Changes to a nanobody against a Coriobacteriaceae VOC domain protein

This site on a VOC domain-containing protein from Coriobacteriaceae poses a mixed chemical problem. A binder must cover prolines and other nonpolar side chains while accommodating exposed backbone groups and several nearby charges. The structures here are computed, and every binding outcome is inferred from them rather than measured.

Target sequence: MQLSYAHTGIPITHQLGGMRYAPPMKLWISDPTISPDGIEYLYFEEGSPAPSMMKTHTHVALSTDDLDEAAAWCDEVVLGPFEDEPLPGMKQDVLFARKDDLLIEFCCSQ

Starting nanobody (VHH): QVQLVESGGGLVQAGGSLRLSCAASGSKIRYLIMGWYRQAPGKQRELVAAINTDGDINYADSVKGRFTLSRDNAKNTVYLQMNSLKPEDTAVYYCNVLALRDYWGQGTQVTVSS

This is the structural model for those sequences.
Amino acid sequence: MQLSYAHTGIPITHQLGGMRYAPPMKLWISDPTISPDGIEYLYFEEGSPAPSMMKTHTHVALSTDDLDEAAAWCDEVVLGPFEDEPLPGMKQDVLFARKDDLLIEFCCSQ
Amino acid sequence: QVQLVESGGGLVQAGGSLRLSCAASGSKIRYLIMGWYRQAPGKQRELVAAINTDGDINYADSVKGRFTLSRDNAKNTVYLQMNSLKPEDTAVYYCNVLALRDYWGQGTQVTVSS
Repeated sequence: MQLSYAHTGIPITHQLGGMRYAPPMKLWISDPTISPDGIEYLYFEEGSPAPSMMKTHTHVALSTDDLDEAAAWCDEVVLGPFEDEPLPGMKQDVLFARKDDLLIEFCCSQ
Repeated sequence: QVQLVESGGGLVQAGGSLRLSCAASGSKIRYLIMGWYRQAPGKQRELVAAINTDGDINYADSVKGRFTLSRDNAKNTVYLQMNSLKPEDTAVYYCNVLALRDYWGQGTQVTVSS
């Protein structure tokens, strides 16, 4: 399994300009590639169905070539796998998992 | 890759009941946010009920008290028990994984006659 750092994500309590909206999760997401700090900010609206760990923990996002092996390296799957397309045509499979107290997002290009 | 197969739709008289099933494969639903949506002719698709990984369930106001969502992790299946059905519940019902993007199956038709 190959792992490489992608970004850090931090849940916040308010919307920022330029965020995209993910209606199923009632979630606003910033683009870490254009943030001056390189951070992905997440704002979960009231009533979001996202797991509580995603709403309360900073996460590290890692790219992987083997999503199943990445998940097995962790203690428990938190959410996933599901498909994400952060940029048009850039489809990936995503999985959030917990390793000790750390929330990790794994991304695997399709 | 998750695959979802909806079943259990049909024609029923008002006041009757139906139970919809969504059998999943390729992923464990225990780690997914699963939901039922519906779309009536000429209307926007709306969320009916969803269950998250913590087991919390949310219902649309129009179905509270009449519909019950449940999950069987061993069978990798979610169910929507629909009681006290009304003609207004007539729609195509879709099972879906609530994620950052839309993902839809073929759906199952529910028709409630007066």

Residues are numbered sequentially along each chain, not by an antibody scheme. Each mutant is made from the running best, initially the starting nanobody, and compared with it.

Mutant 1. Thr53→Ser changes a residue in the binder's CDR2 that only grazes target Pro51, Val78 and Leu79. Basically, the change pushes predicted binding upward. Ser53 hydrogen bonds to the backbone of target Val78, perhaps because losing the methyl group frees the hydroxyl to approach it. This mutant becomes the running best.

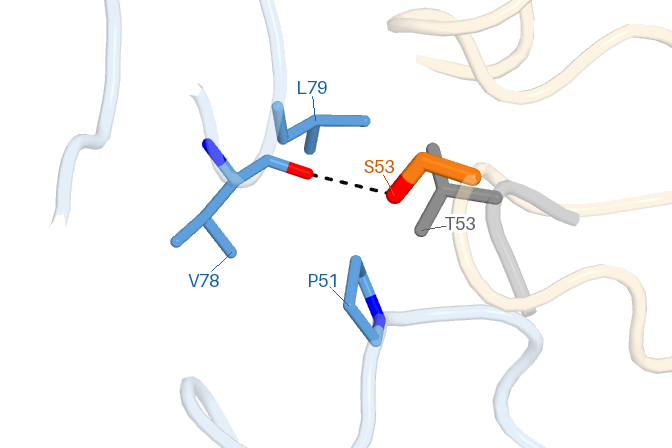
Thr53→Ser, with the old side chain in gray, the new one in orange, and target Pro51, Val78 and Leu79 in blue. These views use one predicted model apiece and draw its polar contacts as dashes; the discussion ignores those that don't recur across predictions.

Mutant 2. Leu98→Arg replaces a CDR3 side chain resting on target Pro24 and Pro49. The thing to know about this change is that it weakens the modelled interaction. Arg98 still meets Pro24 and hydrogen bonds to its backbone, and binder Arg101 gains a salt bridge with target Glu83. However, binder Asn52 and Asp54 lose contacts with target Pro49, Pro51 and Ser52, suggesting that accommodating the long, charged side chain unsettles CDR2. Leu98 stays.

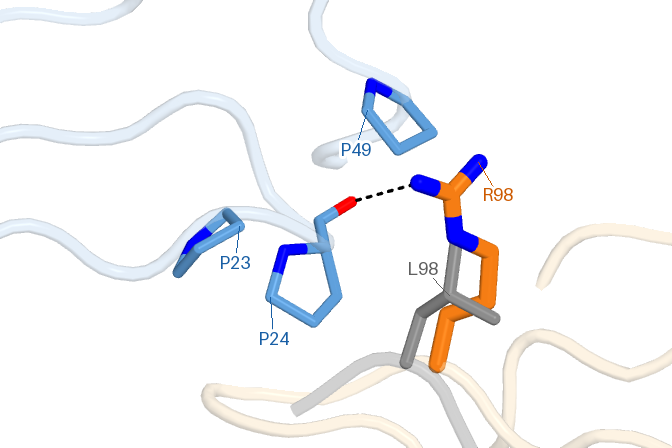
Leu98→Arg beside target Pro23, Pro24 and Pro49.

Mutant 3. Leu100→Phe alters a CDR3 residue lying against target Ala22 and Asp84. The change seems to leave predicted affinity intact. Phe100 only brushes target Glu83, so the contacts do not explain why it is tolerated. The running best keeps leucine.

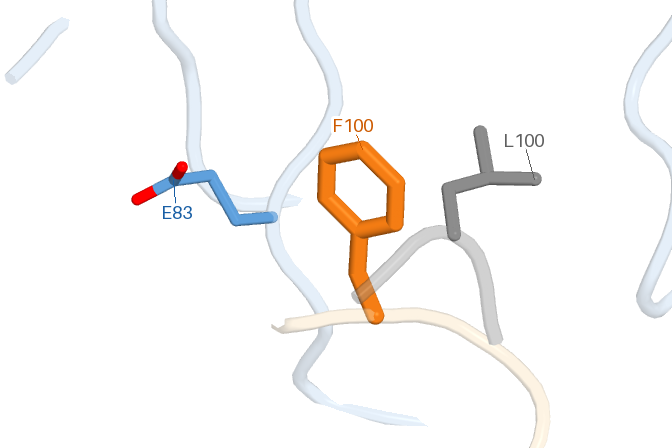
Leu100→Phe near target Glu83, with the old binder laid onto the new pose.

Mutant 4. Ala99→Phe replaces a CDR3 methyl group that touches target Phe82. If the binder takes on this change, its engagement with the target is expected to be impaired. Phe99 reaches target Met25 as well as Phe82, but binder Leu100 loses target Asp84. The rigid ring may fit at its neighbor's expense, and the change is dropped.

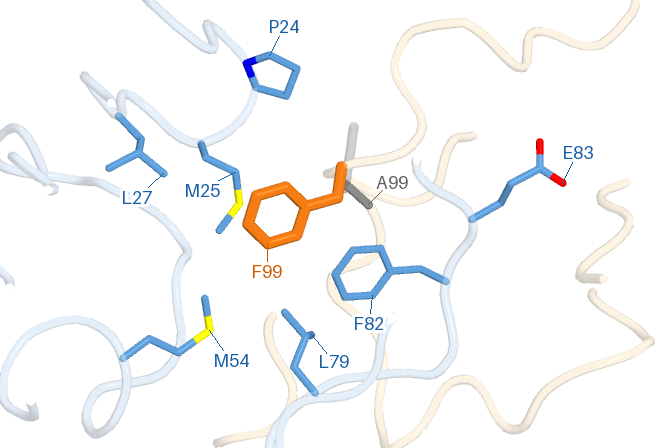
Ala99→Phe among target residues including Met25, Leu79 and Phe82.

Mutant 5. Leu100→Val shortens the binder side chain that contacts target Ala22 and Asp84. Basically, this pushes computed binding downward. Val100 sits against target Phe82 instead. Since phenylalanine is tolerated here, valine may simply lack reach. Leu100 remains.

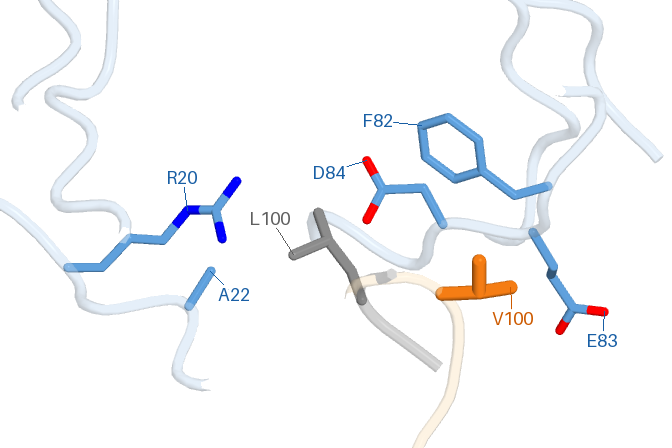
Leu100→Val with target Arg20, Ala22, Phe82, Glu83 and Asp84.

Mutant 6. Leu32→Val changes the CDR1 residue lying over target Gly80. The thing to know here is that the predicted interaction weakens greatly. The mutant cannot be placed reliably on the target, so there are no new contacts to read. Glycine leaves its backbone exposed, and a shorter, β-branched side chain may cover it poorly. The change is set aside.

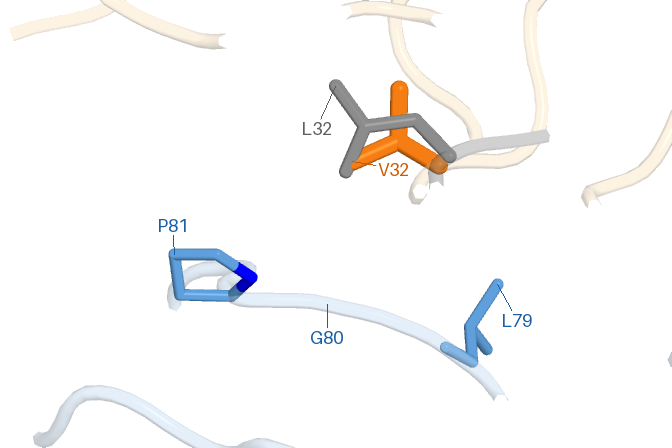
Leu32→Val beside target Leu79, Gly80 and Pro81.

Mutant 7. Asp54→Glu lengthens a CDR2 residue that touches target Pro51 and hydrogen bonds to the backbone of target Ser52. This seems to leave modelled affinity about where it is. Glu54 keeps both contacts, leans on Ser52 and hydrogen bonds to its side chain too. The retained carboxylate probably does the same job, with greater flexibility perhaps offsetting the additions. Asp54 stays.

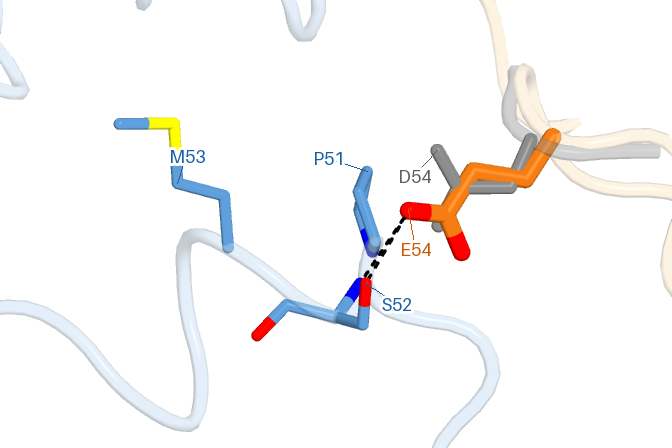
Asp54→Glu with target Pro51, Ser52 and Met53.

Mutant 8. Asp54→Leu puts a nonpolar side chain at the same contact with target Pro51 and Ser52. If the binder takes it on, engagement is predicted to be severely impaired. No dependable bound arrangement emerges. Unlike aspartate and glutamate, the leucine side chain cannot accept a hydrogen bond from the Ser52 backbone, a plausible cause. The running best is unchanged.

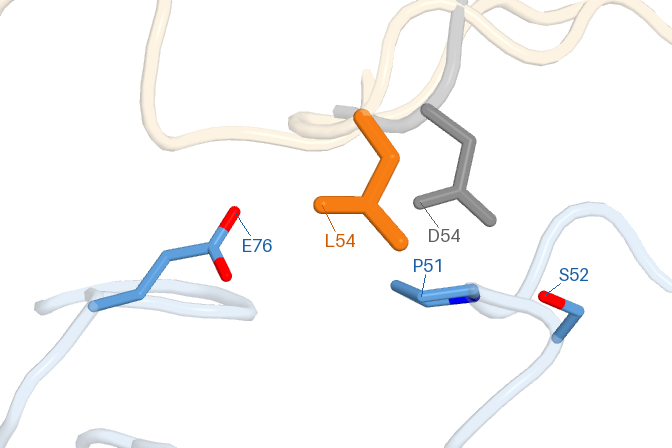
Asp54→Leu with target Pro51, Ser52 and Glu76.

Mutant 9. Tyr31→His changes a CDR1 residue that rests on target Val77 and shares a backbone-to-backbone hydrogen bond with target Gly80. Basically, the swap moves predicted binding upward. His31 makes the same contacts, so a smaller ring appears sufficient, though the contacts do not explain the gain. It joins Ser53 in the running best.

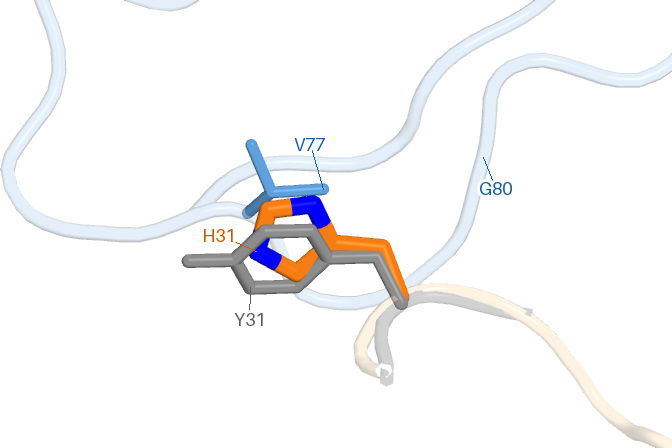
Tyr31→His beside target Val77 and Gly80.

Mutant 10. Asn52→Met replaces a CDR2 amide that hydrogen bonds to the backbone of target Pro49. The thing to know about methionine here is that it sharply weakens the computed interaction. The binder's placement becomes uncertain, possibly because the longer side chain has no donor for that backbone carbonyl. Asn52 is kept.

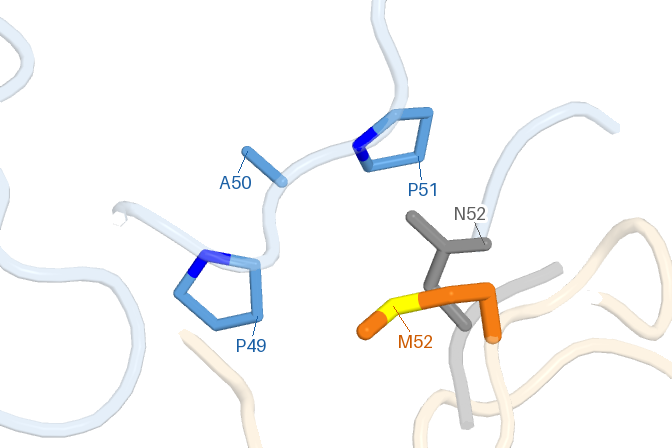
Asn52→Met near target Pro49, Ala50 and Pro51.

Mutant 11. Ser53→Arg exchanges the binder serine that hydrogen bonds to the backbone of target Val78. The change seems to diminish predicted affinity greatly, and it yields no trustworthy model of the complex. With serine also outranking threonine, the likely reading is that space here is tight. Ser53 remains.

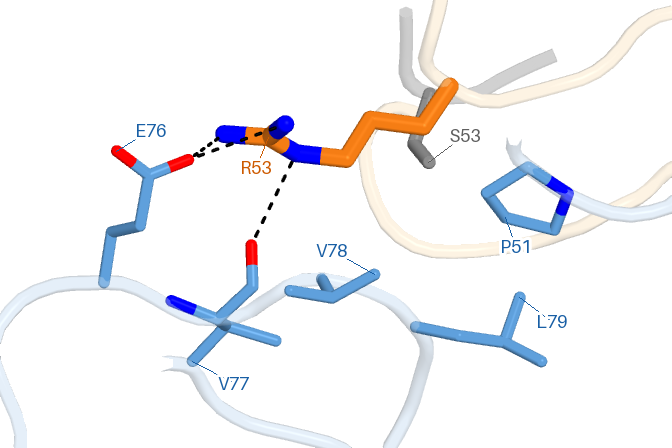
Ser53→Arg with target Pro51, Glu76, Val77, Val78 and Leu79.

Mutant 12. Ala99→Met extends the CDR3 side chain touching target Phe82. If the binder takes on methionine, its engagement is expected to be preserved. Met99 contacts target Leu79 and Phe82, while binder Leu100 loses target Ile29. A flexible chain may be easier to house than the phenylalanine ring, with gain and loss roughly balancing. Ala99 stays.

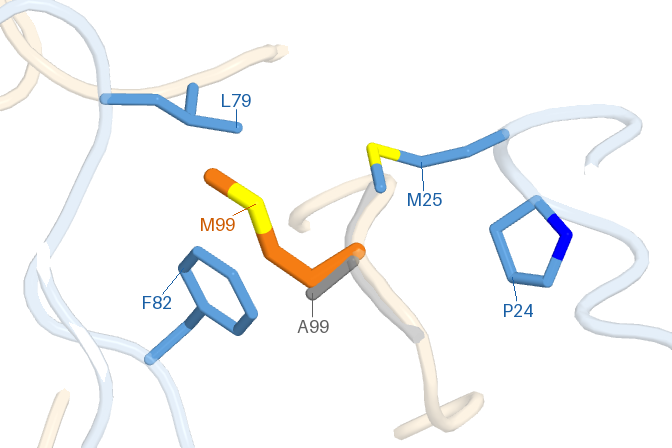
Ala99→Met among target Pro24, Met25, Leu79 and Phe82.

Mutant 13. Leu32→Met gives the binder an unbranched side chain where leucine covers target Gly80. Basically, this pushes modelled binding far downward. Met32 merely skims target Leu79 and Pro81. Together with the valine result, this suggests that leucine's shape matters beyond its hydrophobicity. Leu32 is retained.

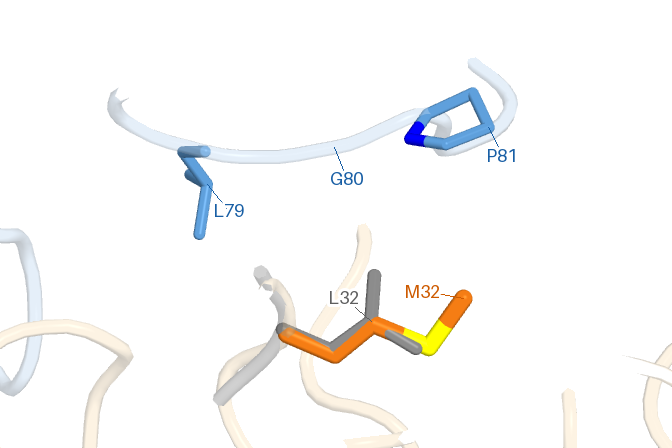
Leu32→Met beside target Leu79, Gly80 and Pro81.

Mutant 14. Asp102→Ala removes a CDR3 carboxylate from a residue in glancing contact with target Pro24. The thing to know about this change is that it strengthens the predicted interaction. Ala102 is similarly peripheral, and binder Leu100 loses target Met25 and Ile29, so the contacts do not account for the improvement. Shedding a charge near a nonpolar surface is one possible benefit. Ala102 enters the running best.

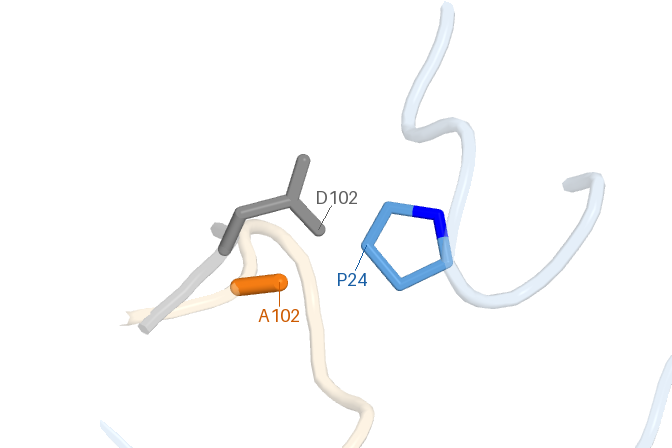
Asp102→Ala near target Pro24.

Mutant 15. Leu98→Lys changes the binder leucine that, in the running best, rests on target Pro24. It seems to diminish computed affinity steeply. Lys98 still touches Pro24, so that contact alone gives no explanation. Arginine also fares worse than leucine, which suggests that a long cation suits this proline surface poorly. Leu98 stays.

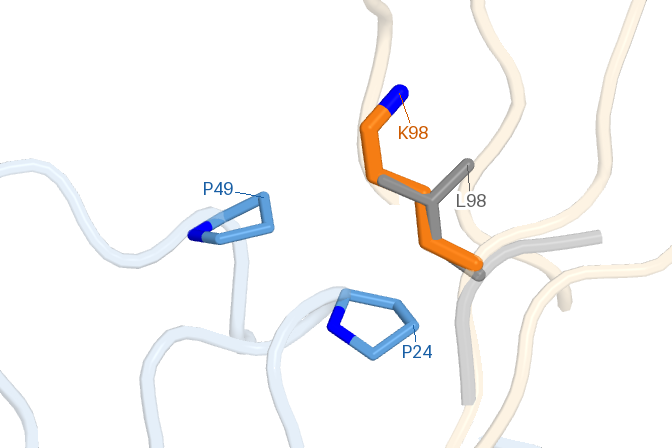
Leu98→Lys with target Pro24 and Pro49.

Mutant 16. Ile33→Phe enlarges a CDR1 side chain nestled against target Met25, Pro49 and Leu79. If the binder takes on the ring, its predicted engagement is badly impaired. The model settles on no reliable binding position. Phenylalanine may be too bulky for the space that isoleucine fills, and it is not carried forward.

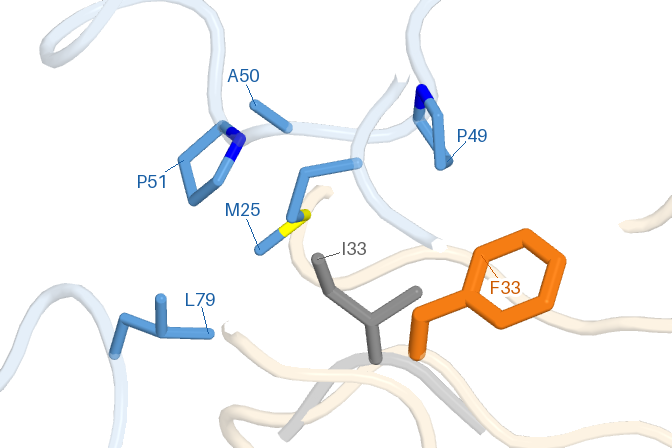
Ile33→Phe among target Met25, Pro49, Ala50, Pro51 and Leu79.

Mutant 17. Tyr103→Leu changes a CDR3 residue that just reaches target Glu83. Basically, it moves predicted binding neither way. Leu103 has no consistent target contact, suggesting that this position contributes little. The running best keeps Tyr103.

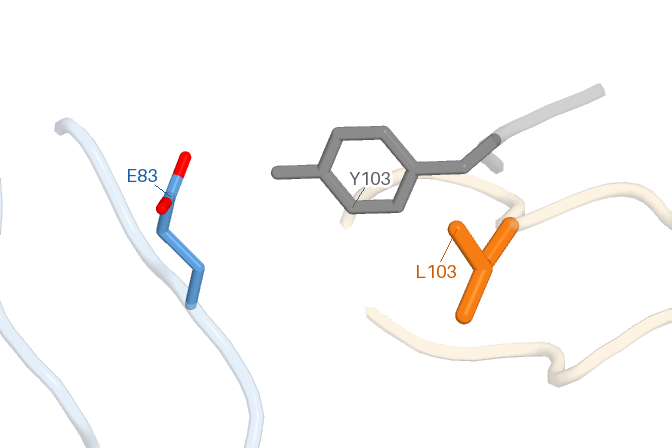
Tyr103→Leu near target Glu83.

The best design overall is mutant 14, which carries Tyr31→His, Thr53→Ser and Asp102→Ala. Its predicted binding is far better than that of the starting nanobody, and its interface is modelled with confidence.

Final sequence: QVQLVESGGGLVQAGGSLRLSCAASGSKIRHLIMGWYRQAPGKQRELVAAINSDGDINYADSVKGRFTLSRDNAKNTVYLQMNSLKPEDTAVYYCNVLALRAYWGQGTQVTVSS

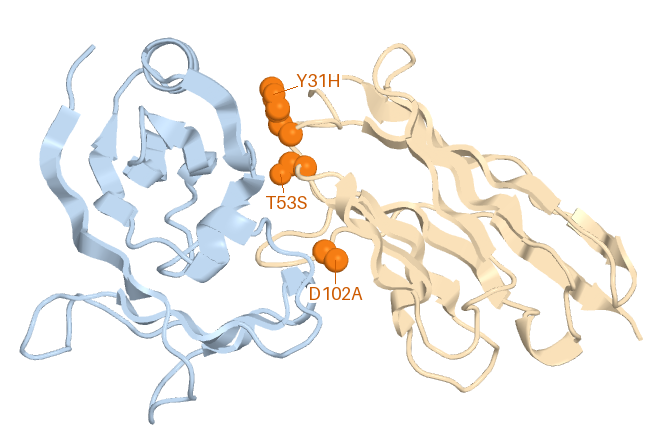
The whole final complex, with the target in pale blue, the binder in pale orange, and the changed side chains His31, Ser53 and Ala102 as orange spheres.

The predictions favor a binder that combines closely fitted nonpolar side chains with hydrogen bonds to the target's backbone. In CDR1, that means histidine over tyrosine at position 31 against target Val77, Leu32 over target Gly80, and Ile33 against target Met25, Pro49 and Leu79. In CDR2 they favor polar groups: Asn52 for the backbone of target Pro49, a small Ser53 for that of Val78, and either aspartate or glutamate at position 54 for that of Ser52.

In CDR3, they favor Leu98 on target Pro24, alanine or flexible methionine at position 99 on target Phe82, a large hydrophobic residue at 100, and alanine over aspartate at 102. Binder Arg101 forms salt bridges with target Glu83 and Glu85 while lying near the like charge of Lys91, but no mutant tests it. The changes to avoid most, by these predictions, are reshaping Leu32, adding bulk at 33 or 53, making 52 or 54 nonpolar, and placing lysine at 98. Arginine at 98, phenylalanine at 99 and valine at 100 are also disfavored, even though each makes a new contact.